Target, a tail fiber assembly protein (possibly just one domain of it): MKWNGDMWVDDPDAQRAKLVADATQHKTDLLNLADYKISILQDAVTYNLATDEESSMLESWRKFRVLVNRINENDPQNIIWPESPE

Starting binder, a nanobody: QVQLVESGGGLVQAGGSLRLSCTASGRTSSVATMAWFRQAPGKERDRVSAIYLFGDSTWYHDSVKGRFTISRDNAKNTVYLQMNSLKPEDTAVYYCAASRQFSITSDEAYDYWGQGTQVTVSS

Here is the predicted structure of the unmutated complex.
């Protein structure tokens, strides 16, 4: 058994690989969600259909995308996942 | 802004079972870990079990291994604690907690907490 930074585990290399894979998948999912939200909000702004709330939300999603993109999924035990705009 | 609501506590005889539920609402996509803590009168609050929501890793305190099972229903944003073979020493207020991190050893790293639900195990 070896210490994983939080608890003792039987196979730390396998646990680490799984945690990296899980973090990688979640980072990808969040980036895809952000891209989708941004595209819809940008269309509303581009065609002068955006409410003030939608314009503010566009900024929030763009900031969120920057933070998620900077996540180091190869260090999954030190990730603090940013809070989403919604 | 994540809200946690526990349910399922109550009075049960020793050897009996209860199932606790914790439903998360609000901005939940950042919640990486959910955990159950408990605090008995005159004792410190202890982590009982935890589950990693971006994978399938679980953790149990030694005092509950083999008796308690943590599980989740992602569609309902709900985590369950199935408590079997209950003993009087399991009597406590059980708290649901959530973290934006994989795993932690202290309650200070949990960002969000429920109000707690009482579990009382009579002999």
């Amino acid at each position: 058994m070896k210490w994983n930074g939080d608890m003792w585990v039987d196979d730390p290399d396998a646990q680490r690989a799984k945690l990296v894979a899980d973090a990688t998948q979640h980072k990808t999912d969040l980036l895809n969600l952000a891209d989708y939200k941004i595209s819809i909000l940008q269309d509303a702004v581009t065609y002068n259909l955006a409410t003030d709330e939608e314009s503010s939300m566009l900024e929030s999603w763009r900031k969120f995308r920057v933070l998620v993109n900077r996540i180091n999924e190869n260090d999954p035990q030190n990730i603090i996942w940013p809070e989403s705009p919604e | 802004q994540v809200q946690l609501v526990e349910s399922g506590g109550g009075l049960v005889q020793a050897g009996g079972s209860l199932r606790l539920s914790c439903t998360a609402s609000g901005r939940t996509s950042s919640v990486a870990t959910m955990a159950w803590f408990r605090q008995a009168p005159g004792k410190e609050r202890d982590r009982v079990s935890a589950i990693y929501l971006f994978g399938d890793s679980t953790w149990y305190h030694d005092s509950v291994k083999g008796r308690f099972t943590i599980s989740r229903d992602n569609a309902k944003n709900t985590v369950y604690l199935q408590m079997n073979s209950l003993k009087p020493e399991d009597t406590a207020v059980y708290y649901c907690a959530a973290s934006r991190q994989f795993s932690i050893t202290s309650d200070e790293a949990y960002d969000y907490w429920g109000q707690g639900t009482q579990v009382t195990v009579s002999s």

The target's site combines helical residues, including Lys18, Leu19, Asp22, His26 and Gln77, with a loop running from Ile79 to Glu86. Residues are numbered sequentially along each chain, not by an antibody scheme. Every structure and outcome here is predicted by computation, and no binding has been measured. Each candidate edits the running best, which begins as the starting binder.

## Candidate 1: position 52

Q: In which direction is Tyr52 to Asn predicted to push binding?

A: Sharply downward. This CDR2 tyrosine rests against the target's Leu19, and with asparagine no reliable pose emerges. A small polar amide is probably a poor substitute for a ring beside leucine.

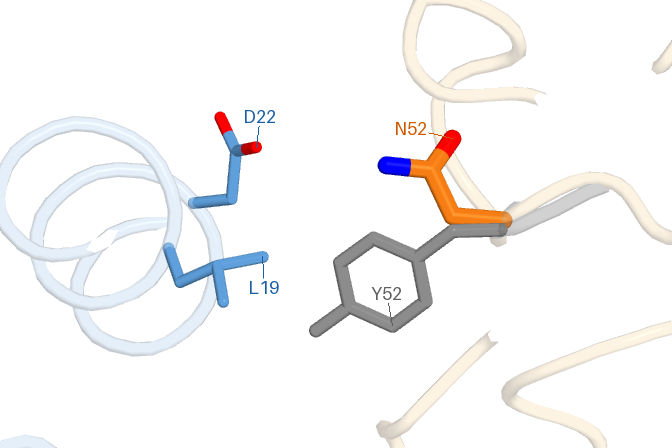
Tyr52 to Asn, laid onto the earlier pose near the target's Leu19 and Asp22, with the old side chain gray, the new one orange and target residues blue. In every panel, a dashed line is a polar contact in that particular model; the text goes by what most predictions agree on, which may be fewer bonds.

## Candidate 2: position 54

Q: What does Phe54 to Tyr do to predicted affinity?

A: It lowers it. In CDR2, Phe54 lies against the target's His26 and Trp81, while the tyrosine variant cannot be placed with confidence. The added hydroxyl may be hard to accommodate among those rings.

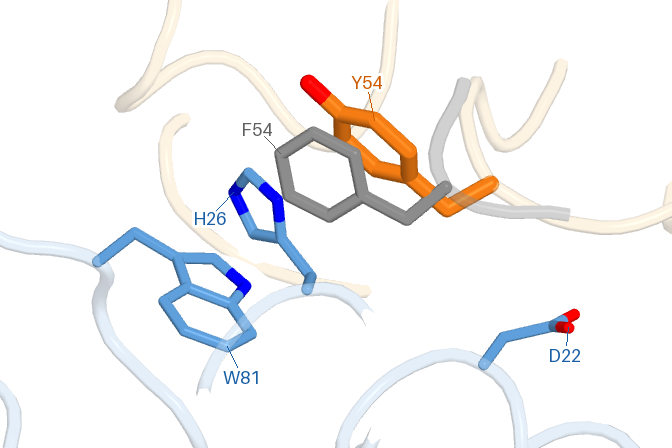
Phe54 to Tyr, with the target's Asp22, His26 and Trp81.

## Candidate 3: position 101

Q: Is Gln101 to Arg modelled as affinity-enhancing, affinity-reducing or affinity-neutral?

A: Affinity-enhancing, and it joins the running best. Both side chains at this CDR3 position lean on the target's Ile80, so the contacts leave the gain unexplained. Positive charge might suit the acidic end of the target's loop.

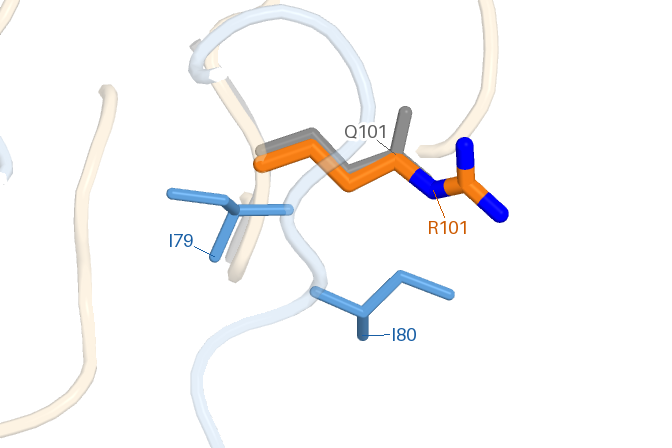
Gln101 to Arg, with the target's Ile79 and Ile80.

## Candidate 4: position 55

Q: Would Gly55 to Ser be expected to compromise the binder's hold?

A: Yes, so it is set aside. This CDR2 glycine only grazes the target's Asp22, and serine hydrogen-bonds to it. However, the binder's Ser29 loses its hydrogen bond to the target's Ser84, which may offset the new one.

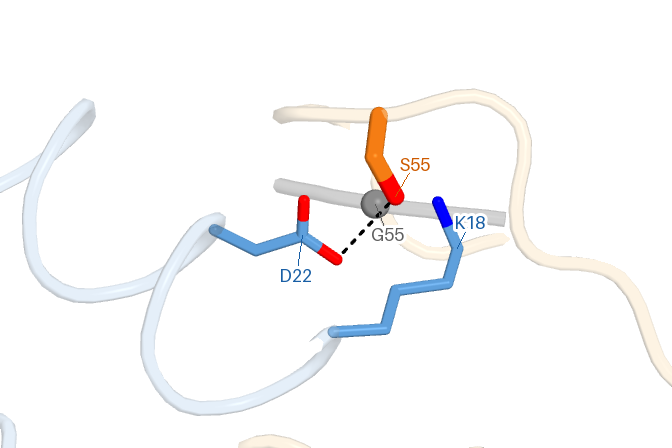
Gly55 to Ser, with the target's Lys18 and Asp22.

## Candidate 5: position 101

Q: Which way does Arg101 to Tyr move predicted binding?

A: Steeply down. Arginine lies along the target's Ile80, but tyrosine yields no trustworthy pose. A rigid, uncharged ring may suit this spot less than a flexible chain.

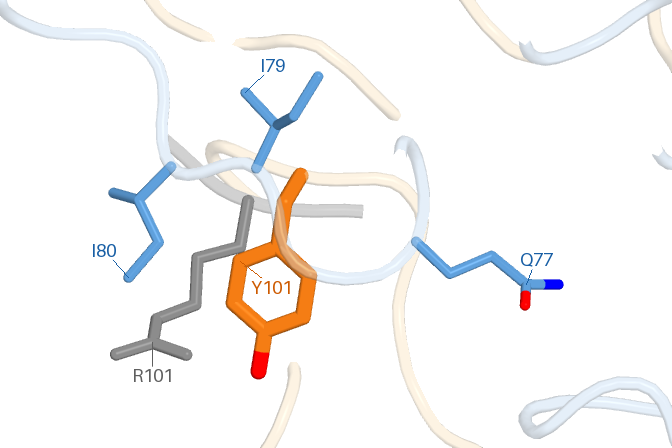
Arg101 to Tyr, with the target's Gln77, Ile79 and Ile80.

## Candidate 6: position 57

Q: What does Ser57 to Ile do to computed affinity?

A: It raises it, and the running best now carries Ile57 and Arg101. Serine, in CDR2, just brushes the target's Leu19. Isoleucine instead packs against Trp3 and Asp6 near the target's N-terminus, and the binder's Thr58 gains a backbone hydrogen bond with the target's Gly5. The larger hydrophobic side chain plausibly extends the interface.

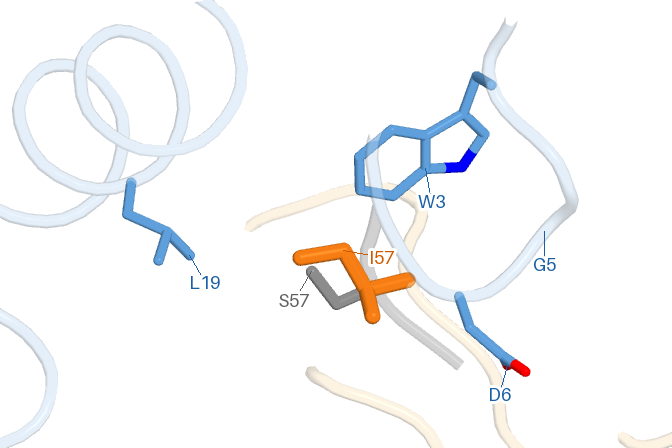
Ser57 to Ile, with the target's Trp3, Gly5, Asp6 and Leu19.

## Candidate 7: position 102

Q: How is the predicted effect of Phe102 to Leu best categorised?

A: Affinity-reducing. Leucine keeps this CDR3 position's contacts with the target's Leu19 and Gln77, though it may fill the space less well. The binder also loses Arg27's packing against the target's Glu83, and Thr58's backbone bond.

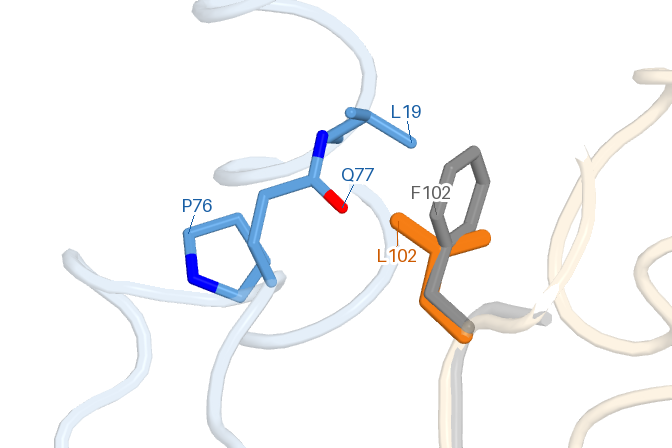
Phe102 to Leu, with the target's Leu19, Pro76 and Gln77.

## Candidate 8: position 102

Q: Is Phe102 to Met likely to loosen the modelled hold?

A: Yes, so phenylalanine stays. Methionine trades the target's Leu19 and Gln77 for Ala23 and Trp81, and the binder's Thr58 bond goes again. Together with leucine, this suggests that hydrophobicity alone is not enough and the ring's shape matters.

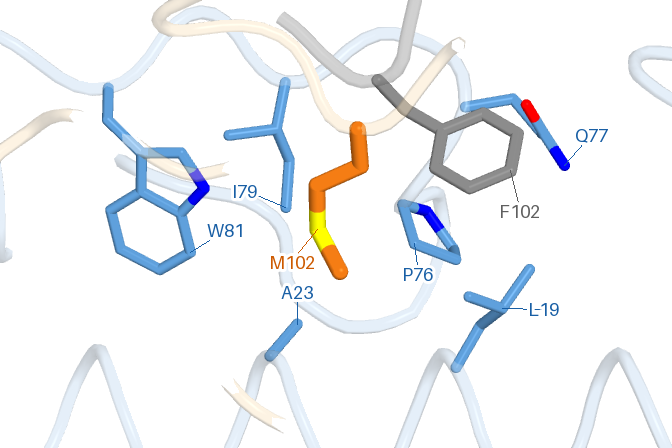
Phe102 to Met, with the target's Leu19, Ala23, Gln77 and Trp81.

## Candidate 9: position 112

Q: Where does Tyr112 to Arg send predicted binding?

A: Downward. This CDR3 tyrosine both packs against and hydrogen-bonds to the target's Glu83. Arginine forms a salt bridge instead, but the binder's Arg27 comes off Glu83, its Arg100 stops packing on the target's Trp81, and its Thr58 bond disappears. The charge pair apparently cannot cover those losses.

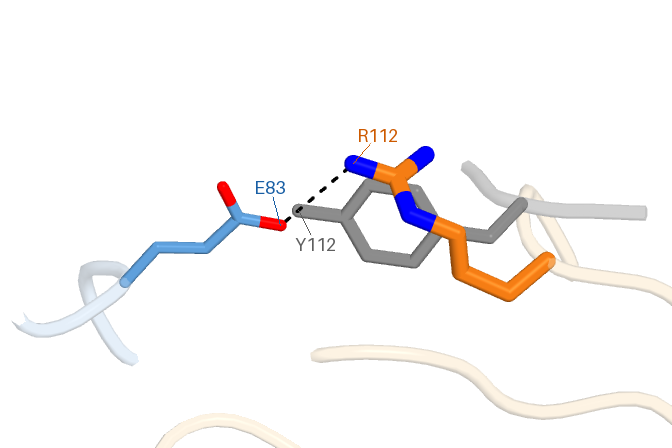
Tyr112 to Arg, with the target's Glu83.

## Candidate 10: positions 100 and 105

Q: What do Arg100 to Ser and Thr105 to Leu together do to predicted affinity?

A: They lower it greatly. Both lie in CDR3. Serine keeps arginine's backbone hydrogen bond with the target's Trp81 but gives up its packing against Ile80 and Trp81. Leu105 merely skims the target's Trp3, where threonine has no lasting contact. The lost packing is a plausible cause, though neither edit is tested alone.

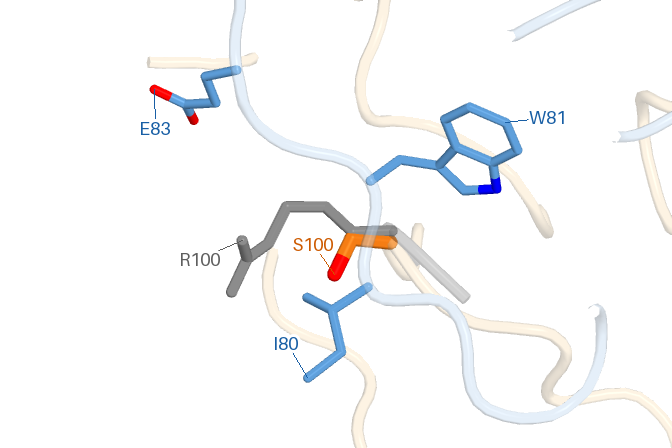
Arg100 to Ser, with the target's Ile80, Trp81 and Glu83.

## Candidate 11: position 30

Q: Which predicted category fits Ser30 to Met: enhancing, reducing or neutral?

A: Affinity-reducing. This CDR1 serine sits against the target's Trp81 and Glu83, and methionine also reaches Pro82. Despite some gains elsewhere, the binder loses Tyr112's hydrogen bond to Glu83, Arg100's packing on Trp81 and Thr58's backbone bond. The extra bulk may crowd its neighbours.

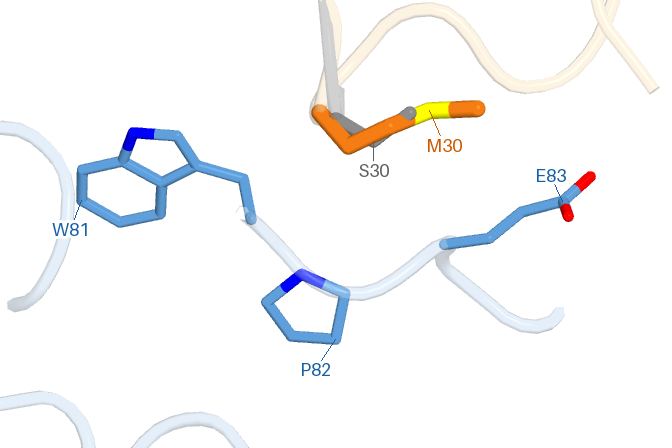
Ser30 to Met, with the target's Trp81, Pro82 and Glu83.

## Candidate 12: position 101

Q: With Ile57 now present, would Arg101 to Tyr be expected to weaken the hold?

A: Yes, though less severely than before. Tyrosine packs against the target's Ile80 as arginine does. The binder's CDR2 picks up contacts with the target's Asp22 and Gln15, but Phe102 leaves the target's Leu19 and the Thr58 bond is lost. Touching Ile80 does not seem sufficient here.

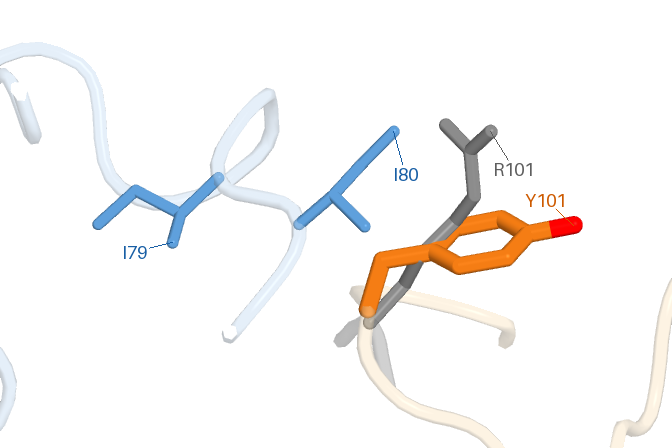
Arg101 to Tyr, with the target's Ile79 and Ile80.

## Candidate 13: position 30

Q: In which direction does Ser30 to Asn shift computed binding?

A: Downward. Like methionine, asparagine adds the target's Pro82 and costs the binder the same Tyr112, Arg100 and Thr58 contacts. Since a polar and a hydrophobic replacement behave alike, size is the likelier problem.

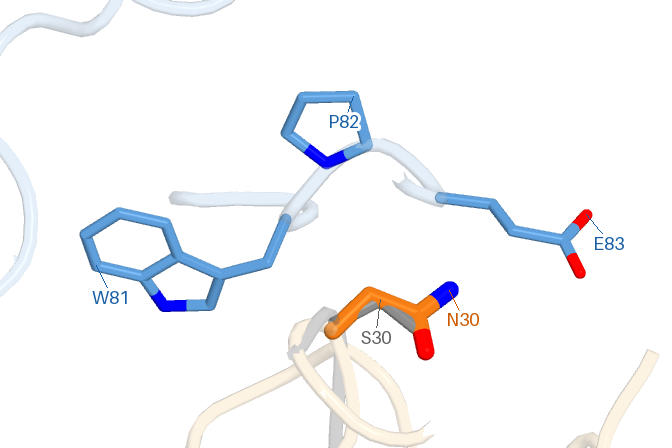
Ser30 to Asn, with the target's Trp81, Pro82 and Glu83.

## Candidate 14: position 112

Q: What does Tyr112 to Phe do to modelled affinity?

A: It lowers it greatly. Without the hydroxyl, the ring has no stable contact with the target, losing both the hydrogen bond and the packing at Glu83. The binder's Ser30 also slips off Glu83, and the Thr58 bond goes. The hydroxyl probably anchors the ring there.

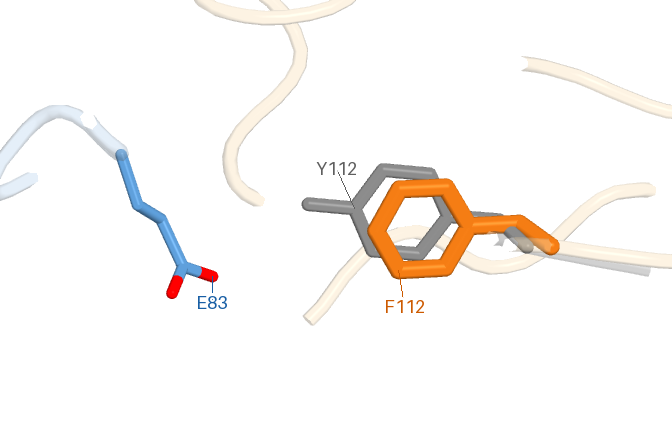
Tyr112 to Phe, with the target's Glu83.

## Candidate 15: positions 58 and 112

Q: How would you categorise the predicted effect of Thr58 to His with Tyr112 to Gln?

A: Strongly affinity-reducing. In CDR2, histidine loses threonine's hydrogen bonds to the target's Gly5 and only grazes Met7. Gln112 lets go of the target's Glu83. The binder's CDR3 gains contacts with the target's Asp6, but Ile57 leaves the target's Trp3. Either edit could be responsible.

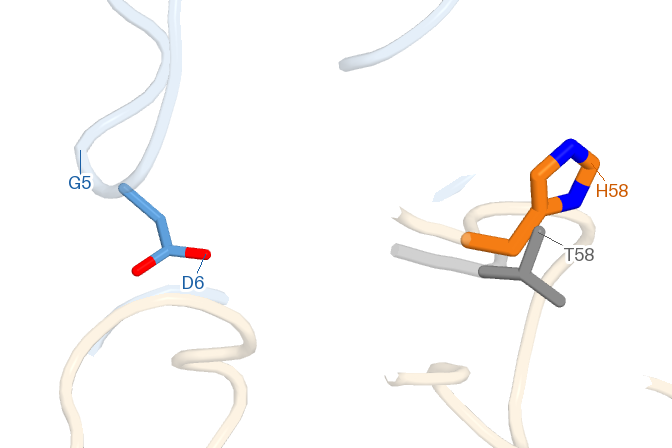
Thr58 to His, with the target's Gly5 and Asp6.

## Candidate 16: positions 55 and 56

Q: Would Gly55 to Ser with Asp56 to Ile be expected to compromise the hold?

A: No, the hold is predicted to tighten, and both CDR2 edits are kept. Ser55 again hydrogen-bonds to the target's Asp22. Ile56 makes no lasting contact, giving up aspartate's backbone bond to the target's Trp3. The binder's Thr58 bond is lost too, so it appears dispensable.

Removing a negative charge near Asp22 might help. Yet Ser55 alone fared worse before Ile57 was present, and Ile56 is never tried alone, so neither can take the credit.

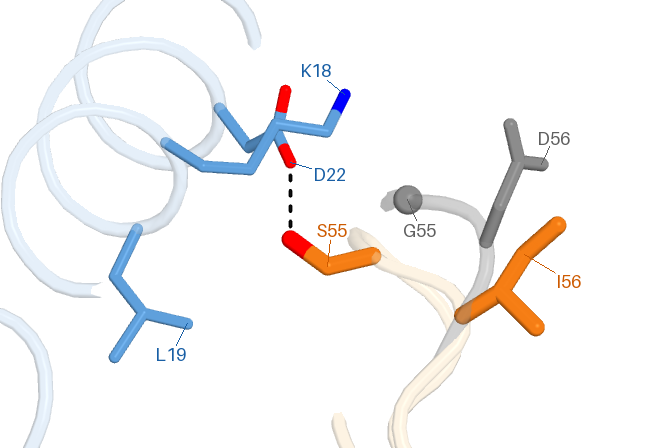
Gly55 to Ser and Asp56 to Ile, with the target's Lys18, Leu19 and Asp22.

## The overall best

Candidate 16 is the overall best, carrying Gly55 to Ser, Asp56 to Ile, Ser57 to Ile and Gln101 to Arg. It is predicted to bind far better than the starting binder, with moderate confidence in the modelled interface.

Final binder: QVQLVESGGGLVQAGGSLRLSCTASGRTSSVATMAWFRQAPGKERDRVSAIYLFSIITWYHDSVKGRFTISRDNAKNTVYLQMNSLKPEDTAVYYCAASRRFSITSDEAYDYWGQGTQVTVSS

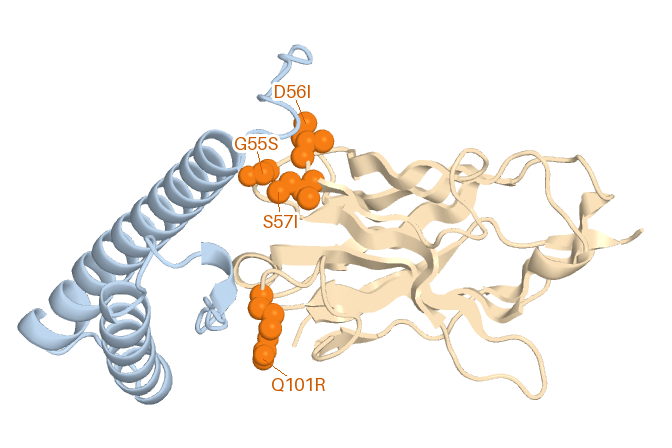
The whole final complex, with the target pale blue, the binder pale orange and the side chains that differ from the start as orange spheres.

## What this target wants

Against the target's helices and Trp81, the predictions favor aromatic binder residues: Tyr52 on Leu19, Phe54 on His26 and Trp81, and Phe102 on Leu19 and Gln77. Along the target's loop, they favor Arg101 against Ile80, probably Arg100 against Ile80 and Trp81, a small serine at 30, and Tyr112 with its hydroxyl on Glu83.

In CDR2, they favor Ser55 bonding to the target's Asp22 when accompanied by Ile56 and Ile57, although neither isoleucine holds a steady contact in the final model.

They disfavor shrinking or replacing those aromatic rings, adding a hydroxyl at 54, enlarging residue 30 and placing tyrosine at 101. A new hydrogen bond or salt bridge is also no assurance of better predicted binding when contacts elsewhere are lost.